Biochemist: The target is a bacterial PspA/IM30 family protein: MSDLDKMRKKVRKLQLRAAIAKMALQDLVEGLPGKWADIQEVAEKTQAVNAELDVAKRELASMKNLG

The starting nanobody is: QLQLVESGGGLVQAGGSLRLSCTASGRADIMGWFRQGPGKEREFVALISWLTGSTYYADSVKGRFTISRDNAKNTLYLQMNSLKSEDTAVYYCAALQLDYISLEFEEYWGKGTRVTVSS

In silico complex, binder last:
């Protein structure tokens, strides 16, 4: 498996994780005020996965330009 | 153990439509469809939150596919319109039991249903 293929897999996995995180945050908001104490941790984890996805997408774009 | 049974796959001409169904034996927090085309890796197609009904689609299927659910029947659907040859794949129903704080999840998969789009 090429380095490019490995990075494509990484981006796809992160996209899925980011979508799941978004849905979890939306579910939490729908259930307020019931789970108010969880807001910070869920938001932090959602931010972390999206930051990781952004880095991976930029790395993939760089690899495509170099060949 | 959560069991998932897909149905609705078949042979269809390009431009046509199919509706896939998946019945679950128990609860899931998020359900969705994935697919694996010939010589390709399994890729996500669409997700739906069981609680809110919010949806998320892969870019390649937006505007053509619609995911939906029937809570009373514990059944997930995928309406596939404007089918193209690249949609040819085995389609898998997936269910996620999610820890909403850690965002870790357990995955459950059906056996798959084959969709072939002829030109």
């Amino acid at each position: 498996m090429s380095d490019l293929d490995k990075m494509r897999k990484k981006v796809r996995k992160l996209q899925l994780r980011a979508a799941i995180a978004k849905m979890a945050l939306q579910d939490l908001v729908e259930g307020l005020p019931g789970k108010w104490a969880d807001i910070q941790e869920v938001a932090e984890k959602t931010q972390a996965v999206n930051a990781e996805l952004d880095v991976a997408k930029r790395e993939l774009a760089s690899m495509k330009n170099l060949g | 153990q959560l069991q998932l049974v897909e149905s609705g796959g078949g042979l269809v001409q390009a431009g046509g439509s199919l509706r896939l169904s998946c019945t679950a034996s128990g609860r899931a927090d998020i359900m969705g469809w994935f697919r694996q085309g010939p010589g390709k890796e399994r890729e996500f197609v669409a997700l739906i939150s069981w609680l809110t009904g919010s949806t998320y689609y892969a870019d390649s299927v937006k505007g053509r596919f619609t995911i939906s659910r029937d809570n009373a029947k514990n059944t997930l659907y995928l309406q596939m319109n404007s089918l193209k040859s690249e949609d040819t794949a085995v389609y898998y129903c997936a269910a996620l039991q999610l820890d909403y704080i850690s965002l870790e999840f357990e995955e459950y998969w059906g056996k798959g249903t084959r969709v072939t789009v002829s030109s």

Every structure and binding outcome here is computed rather than measured.

Numbering sequentially along each chain, binder I30 rests against target I20 and M23. Would I30V tighten or loosen the grip?

Structural biologist: Loosen it, the prediction says, and no reliable bound arrangement emerges. Valine is one carbon smaller and probably covers those two hydrophobic side chains less fully. The starting design remains our baseline.

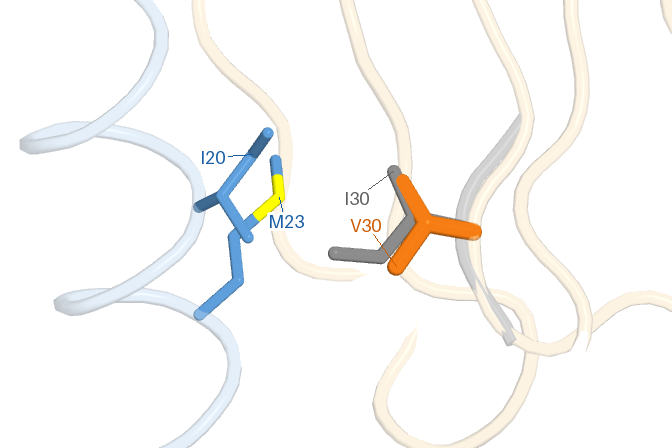
I30V laid onto the earlier pose near target I20 and M23, with the old side chain gray, the new one orange and target residues blue. Here and below, any dashes link polar atoms that lie close in one sampled model; the text goes by what most predictions agree on, which may be fewer bonds.

Biochemist: Binder T52 and Y100 both hydrogen-bond to target D27, and touch target E30 and A24 respectively. Is T52I/Y100H a gain or a loss?

Structural biologist: A predicted loss, with the binder's placement uncertain. Isoleucine has no hydroxyl and histidine is shorter than tyrosine, so both bonds to D27 may suffer, though I can't separate the two edits.

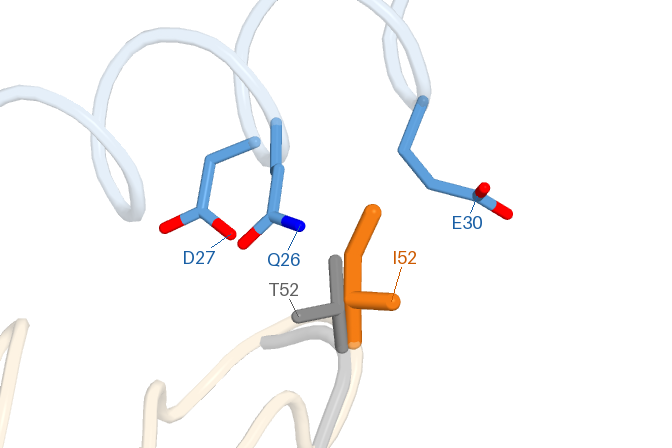
T52I laid onto the earlier pose, with target Q26, D27 and E30.

Biochemist: Would Y100F alone, at that contact with target A24 and D27, improve on the baseline?

Structural biologist: No, it is a predicted setback, and the complex cannot be modelled with confidence. Phenylalanine keeps the ring but lacks the hydroxyl, which suggests that the hydrogen bond to D27 matters.

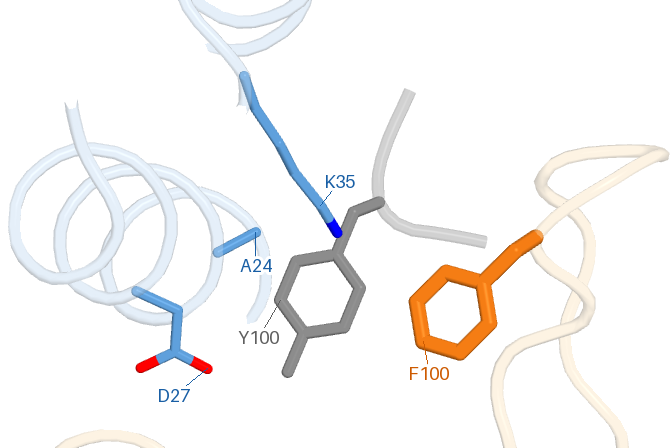
Y100F laid onto the earlier pose, with target A24, D27 and K35.

Biochemist: Binder S54 only grazes target M23 and Q26. Does S54G tighten or loosen the hold?

Structural biologist: It is expected to loosen it, and there is no trustworthy pose to inspect. Such faint contacts hardly explain the result; glycine might make the loop carrying binder T52 too flexible.

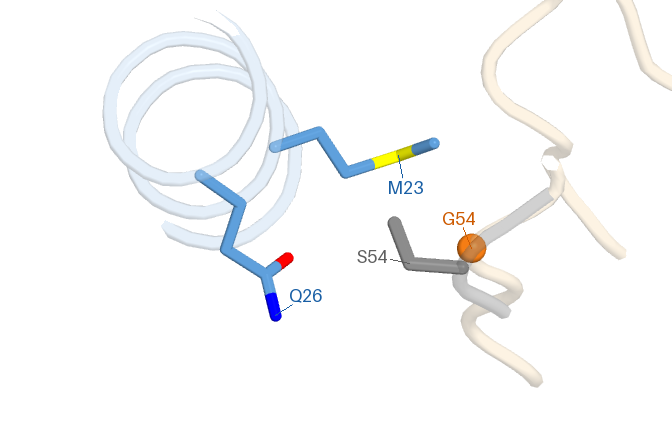
S54G with target M23 and Q26.

Biochemist: Binder L96 lies against target I20. In your view, is L96W a gain or a loss?

Structural biologist: A loss, as modelled. Tryptophan reaches target L16 as well as I20, but binder E41 loses touch with target K9. The bulky ring may disturb how the nanobody sits, despite its wider reach.

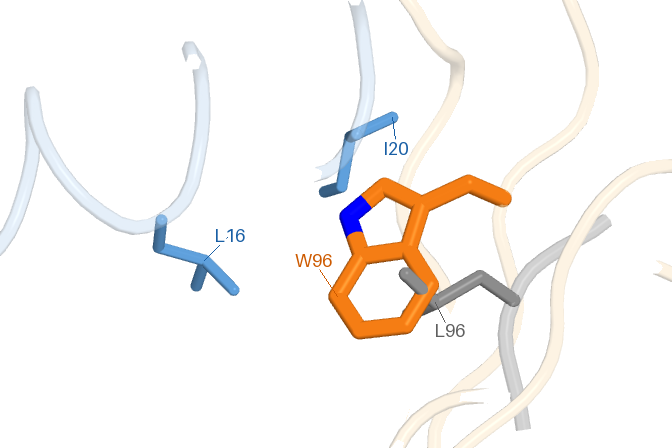
L96W with target L16 and I20.

Biochemist: Binder L47 meets target M23. Would swapping the baseline for the L47Y design be an improvement?

Structural biologist: No, a large predicted setback, with no dependable fit to the target. This framework position faces a hydrophobic stretch of helix, where a larger ring with a polar tip is probably hard to accommodate.

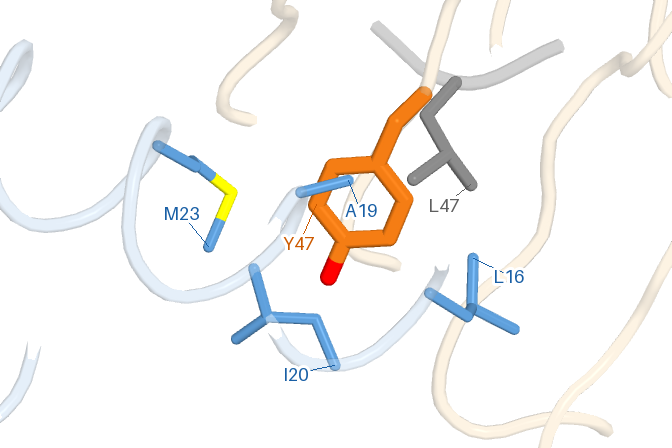
L47Y with target L16, A19, I20 and M23.

Biochemist: Binder L51 brushes target D27, and binder F105 presses on target I20. What does L51F/F105P do to the grip?

Structural biologist: It loosens it greatly in the prediction, leaving the new contacts unknown. Proline removes an aromatic surface and constrains the CDR3 backbone, so I suspect it, but L51F could contribute too.

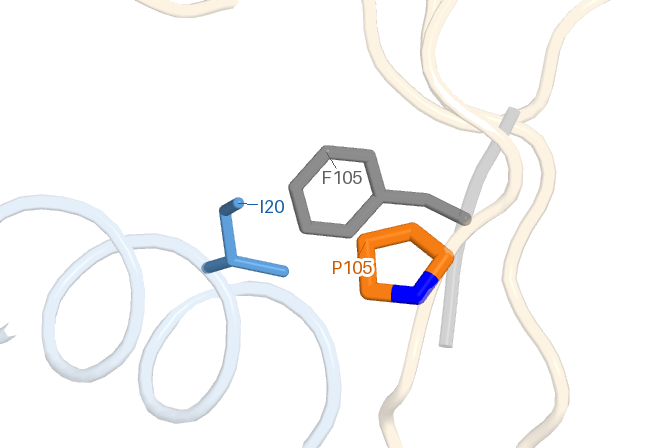
F105P with target I20.

Biochemist: Back at binder S54, lightly touching target M23 and Q26, is S54Y a gain or a loss?

Structural biologist: Seemingly neither; predicted binding is about the same, so the baseline stays. Tyrosine settles against Q26 without evident benefit. The position appears to have room for a large side chain, while tolerating the absence of one less well.

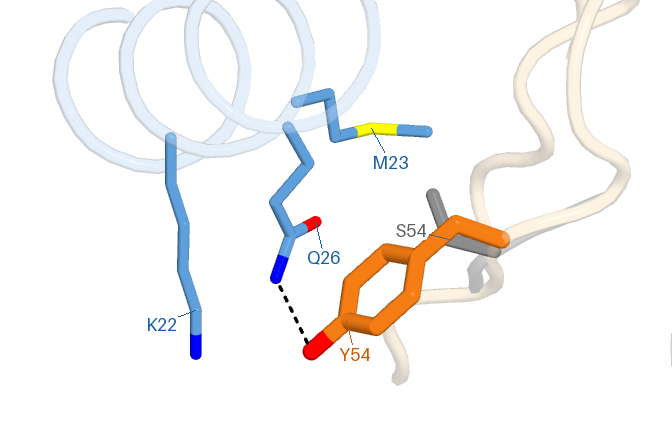
S54Y with target K22, M23 and Q26.

Biochemist: Binder L103 sits against target A21 and K45. Would L103D improve our design?

Structural biologist: No, it is computed as a lateral change, and the baseline stands. Aspartate finds no steady partner and the binder shifts. Binder E41 leaves target K9 to touch target L60 and form salt bridges with R8 and K64, while binder S49 and T52 lose their hydrogen bonds to target D27. Those gains and losses may cancel.

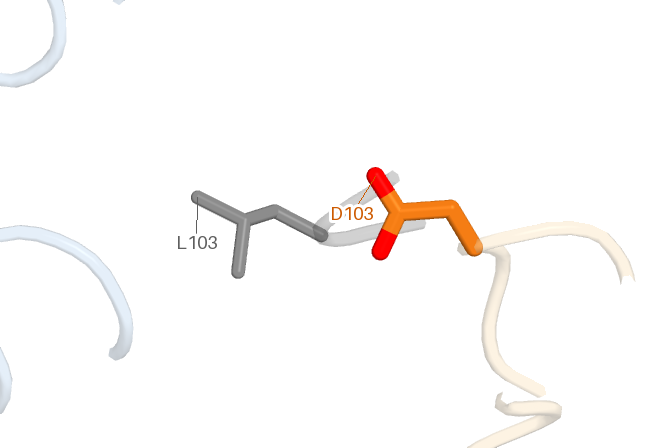
L103D with the old binder laid onto the new pose and no target residue close enough to draw.

Biochemist: Binder L98 and F105 both lean on target I20. Would L98Y/F105K tighten or loosen the grip?

Structural biologist: Loosen it sharply, by prediction, with no convincing complex. A charge and a bulkier polar ring plausibly spoil the hydrophobic cover over I20, although neither edit is isolated.

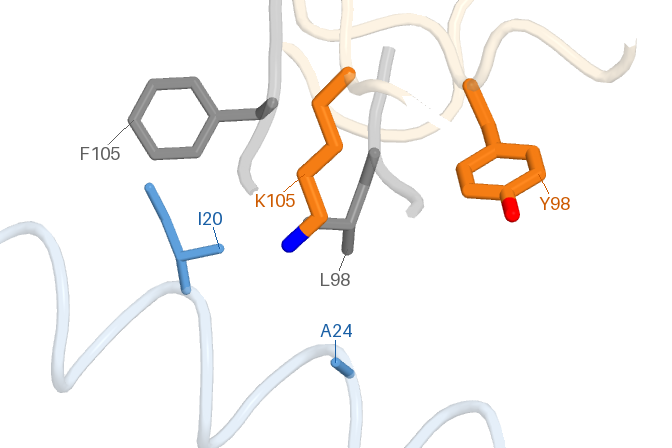
L98Y and F105K laid onto the earlier pose, with target I20 and A24.

Biochemist: Binder Y56 covers target A19 and M23. Is Y56R a gain or a loss?

Structural biologist: A heavy predicted loss, and the binder cannot be placed reliably. Alanine and methionine offer a nonpolar surface that likely suits a ring much better than a flexible, charged arginine.

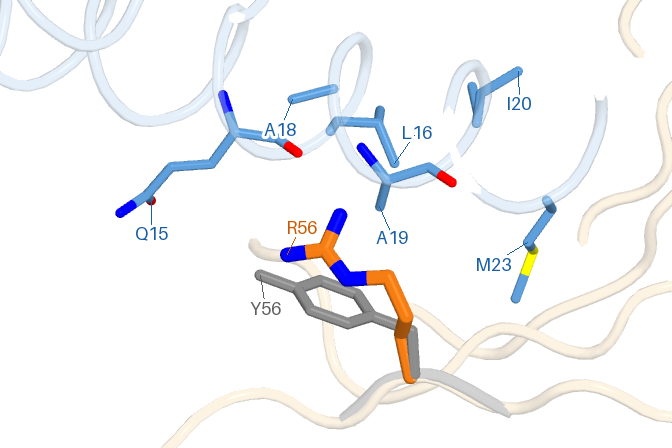
Y56R laid onto the earlier pose, with target residues including L16, A19, I20 and M23.

Biochemist: Y56F/L98Y changes that same ring over target A19 and M23, plus the leucine on target I20. Would it improve on the baseline?

Structural biologist: No, a major setback is predicted, with the geometry unresolved. Both designs containing L98Y fare badly, hinting at crowding near I20. Still, each has another edit, and the hydroxyl of binder Y56 may matter too.

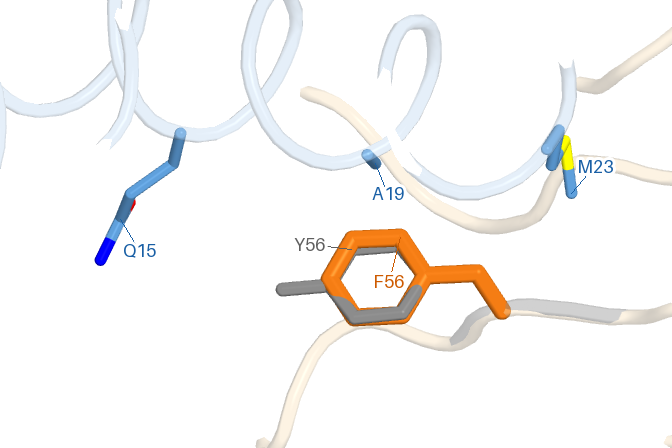
Y56F laid onto the earlier pose, with target Q15, A19 and M23.

Biochemist: Binder I101 contacts the target's D38 and E41. Does I101L tighten or loosen the hold?

Structural biologist: It is predicted to tighten it, and this design becomes the baseline. Leucine keeps both contacts, and its backbone gains a hydrogen bond to target K45. Moving the side chain's branch away from the backbone may let the loop settle more comfortably against the helix.

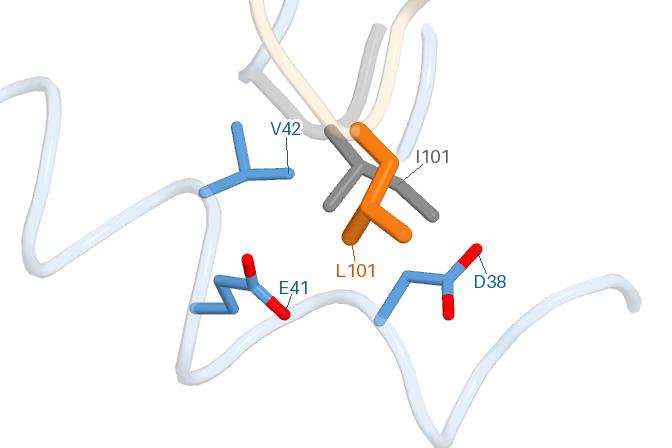
I101L with target D38, E41 and V42.

Biochemist: With I101L carried forward, is Y100M a gain or a loss? The tyrosine touches target A24 and hydrogen-bonds to target D27.

Structural biologist: A computed loss, so tyrosine stays. Methionine keeps the A24 contact but no longer engages D27. Like phenylalanine, it has no side-chain donor for the carboxylate, which probably explains both results.

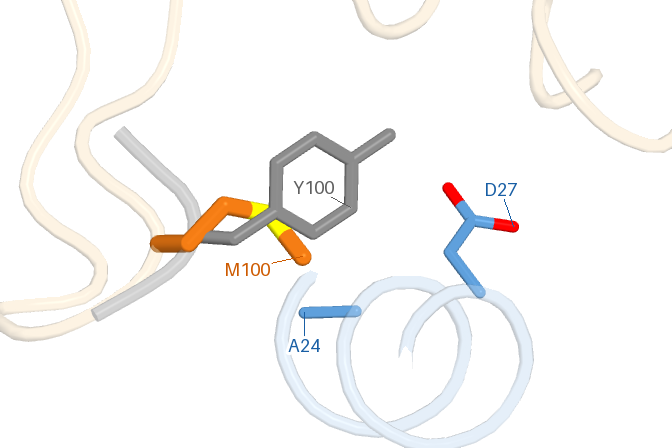
Y100M with target A24 and D27.

Biochemist: Binder E107 has no consistent contact with the target. Would adding E107I to the baseline improve it?

Structural biologist: Yes, a predicted improvement, and it joins I101L in the baseline. Isoleucine makes no lasting contact either, so the contacts don't explain it. An indirect effect on loop shape or charge is possible.

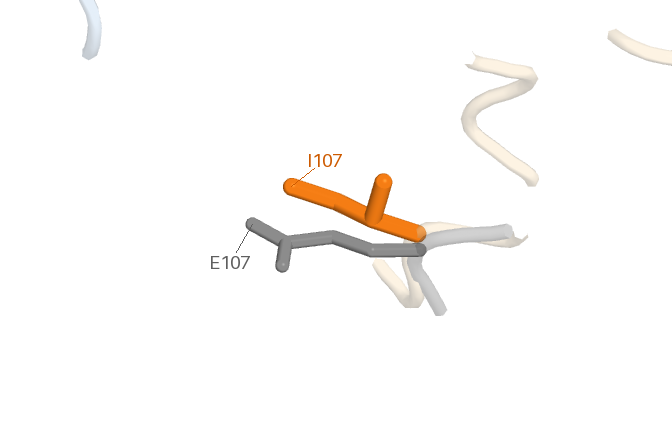
E107I, with no target residue close enough to draw.

Biochemist: Binder L96 touches target I20, while Y100 meets target A24 and D27. Would L96I/Y100R tighten or loosen the grip?

Structural biologist: Tighten it, as modelled, and both edits enter the baseline. I96 still touches I20, while R100 gives up A24 and forms a salt bridge with D27. Elsewhere, binder F44 gains contact with target Q15, binder Y56 with target K22, and binder T52 gains a hydrogen bond to D27. Binder L47 loses target L16, binder L51 loses target E30, and binder S54 loses a hydrogen bond to target Q26. Arginine's long, charged reach is a plausible explanation, but the credit belongs to the pair.

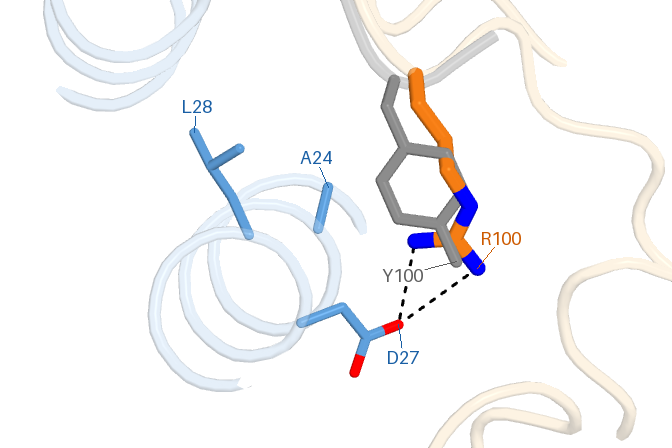
Y100R with target A24, D27 and L28.

Biochemist: Binder S54 now skims target M23, Q26 and D27, and binder L103 rests on target A21 and K45. Is S54T/L103Y a gain or a loss?

Structural biologist: A large predicted loss, so neither edit is kept. T54 contacts Q26, and Y103 trades A21 for target V42 while keeping K45. Binder L51 and R100 lose their packing against D27, and binder Y56 loses M23. The added bulk may lever the binder away from these central residues, though either edit could be responsible.

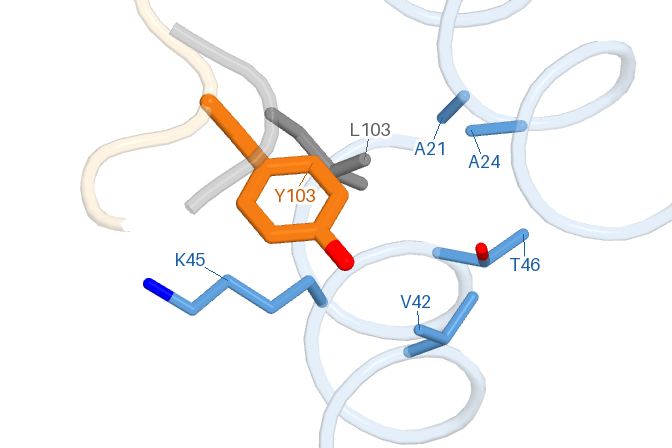
L103Y with target A21, A24, V42, K45 and T46.

Biochemist: Which design ranks highest overall?

Structural biologist: The L96I/Y100R/I101L/E107I design, predicted to bind far better than the start and with a confidently modelled interface: QLQLVESGGGLVQAGGSLRLSCTASGRADIMGWFRQGPGKEREFVALISWLTGSTYYADSVKGRFTISRDNAKNTLYLQMNSLKSEDTAVYYCAAIQLDRLSLEFEIYWGKGTRVTVSS

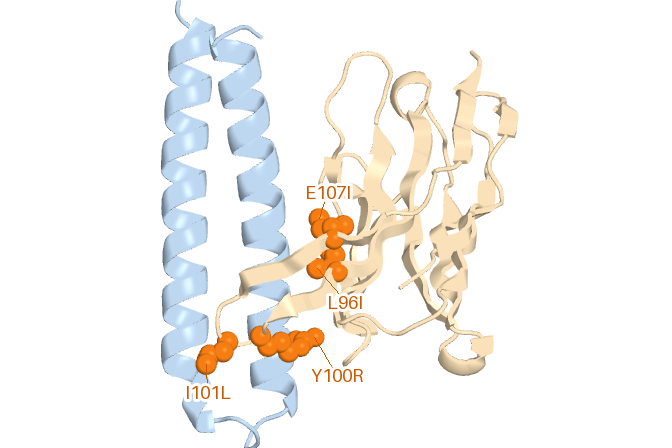
The final complex, with the target pale blue, the binder pale orange and side chains that differ from the start as orange spheres.

Biochemist: So what does this target want from a binder?

Structural biologist: The predictions favor a closely fitted hydrophobic cover over the helical face formed by target L16, A19, I20 and M23. The binder supplies aliphatic side chains at I30, L47, I96 and L98, and aromatic ones at F34, F44, Y56 and F105.

Beside that patch, they favor polar partners for target D27: hydroxyls at binder S49 and T52, and a long hydrogen-bond donor at position 100, with arginine ranking best when paired with I96. Against target D38 and E41, leucine is preferred to isoleucine at binder 101. Isoleucine is preferred to glutamate at binder 107, for reasons that remain unclear.

They disfavor shrinking binder I30, putting large rings at 47 or 96, glycine at 54, arginine at 56, or a nonpolar side chain at 100. Designs that replace L98 or F105, or combine S54T with L103Y, also fare poorly, though those warnings rest on paired edits.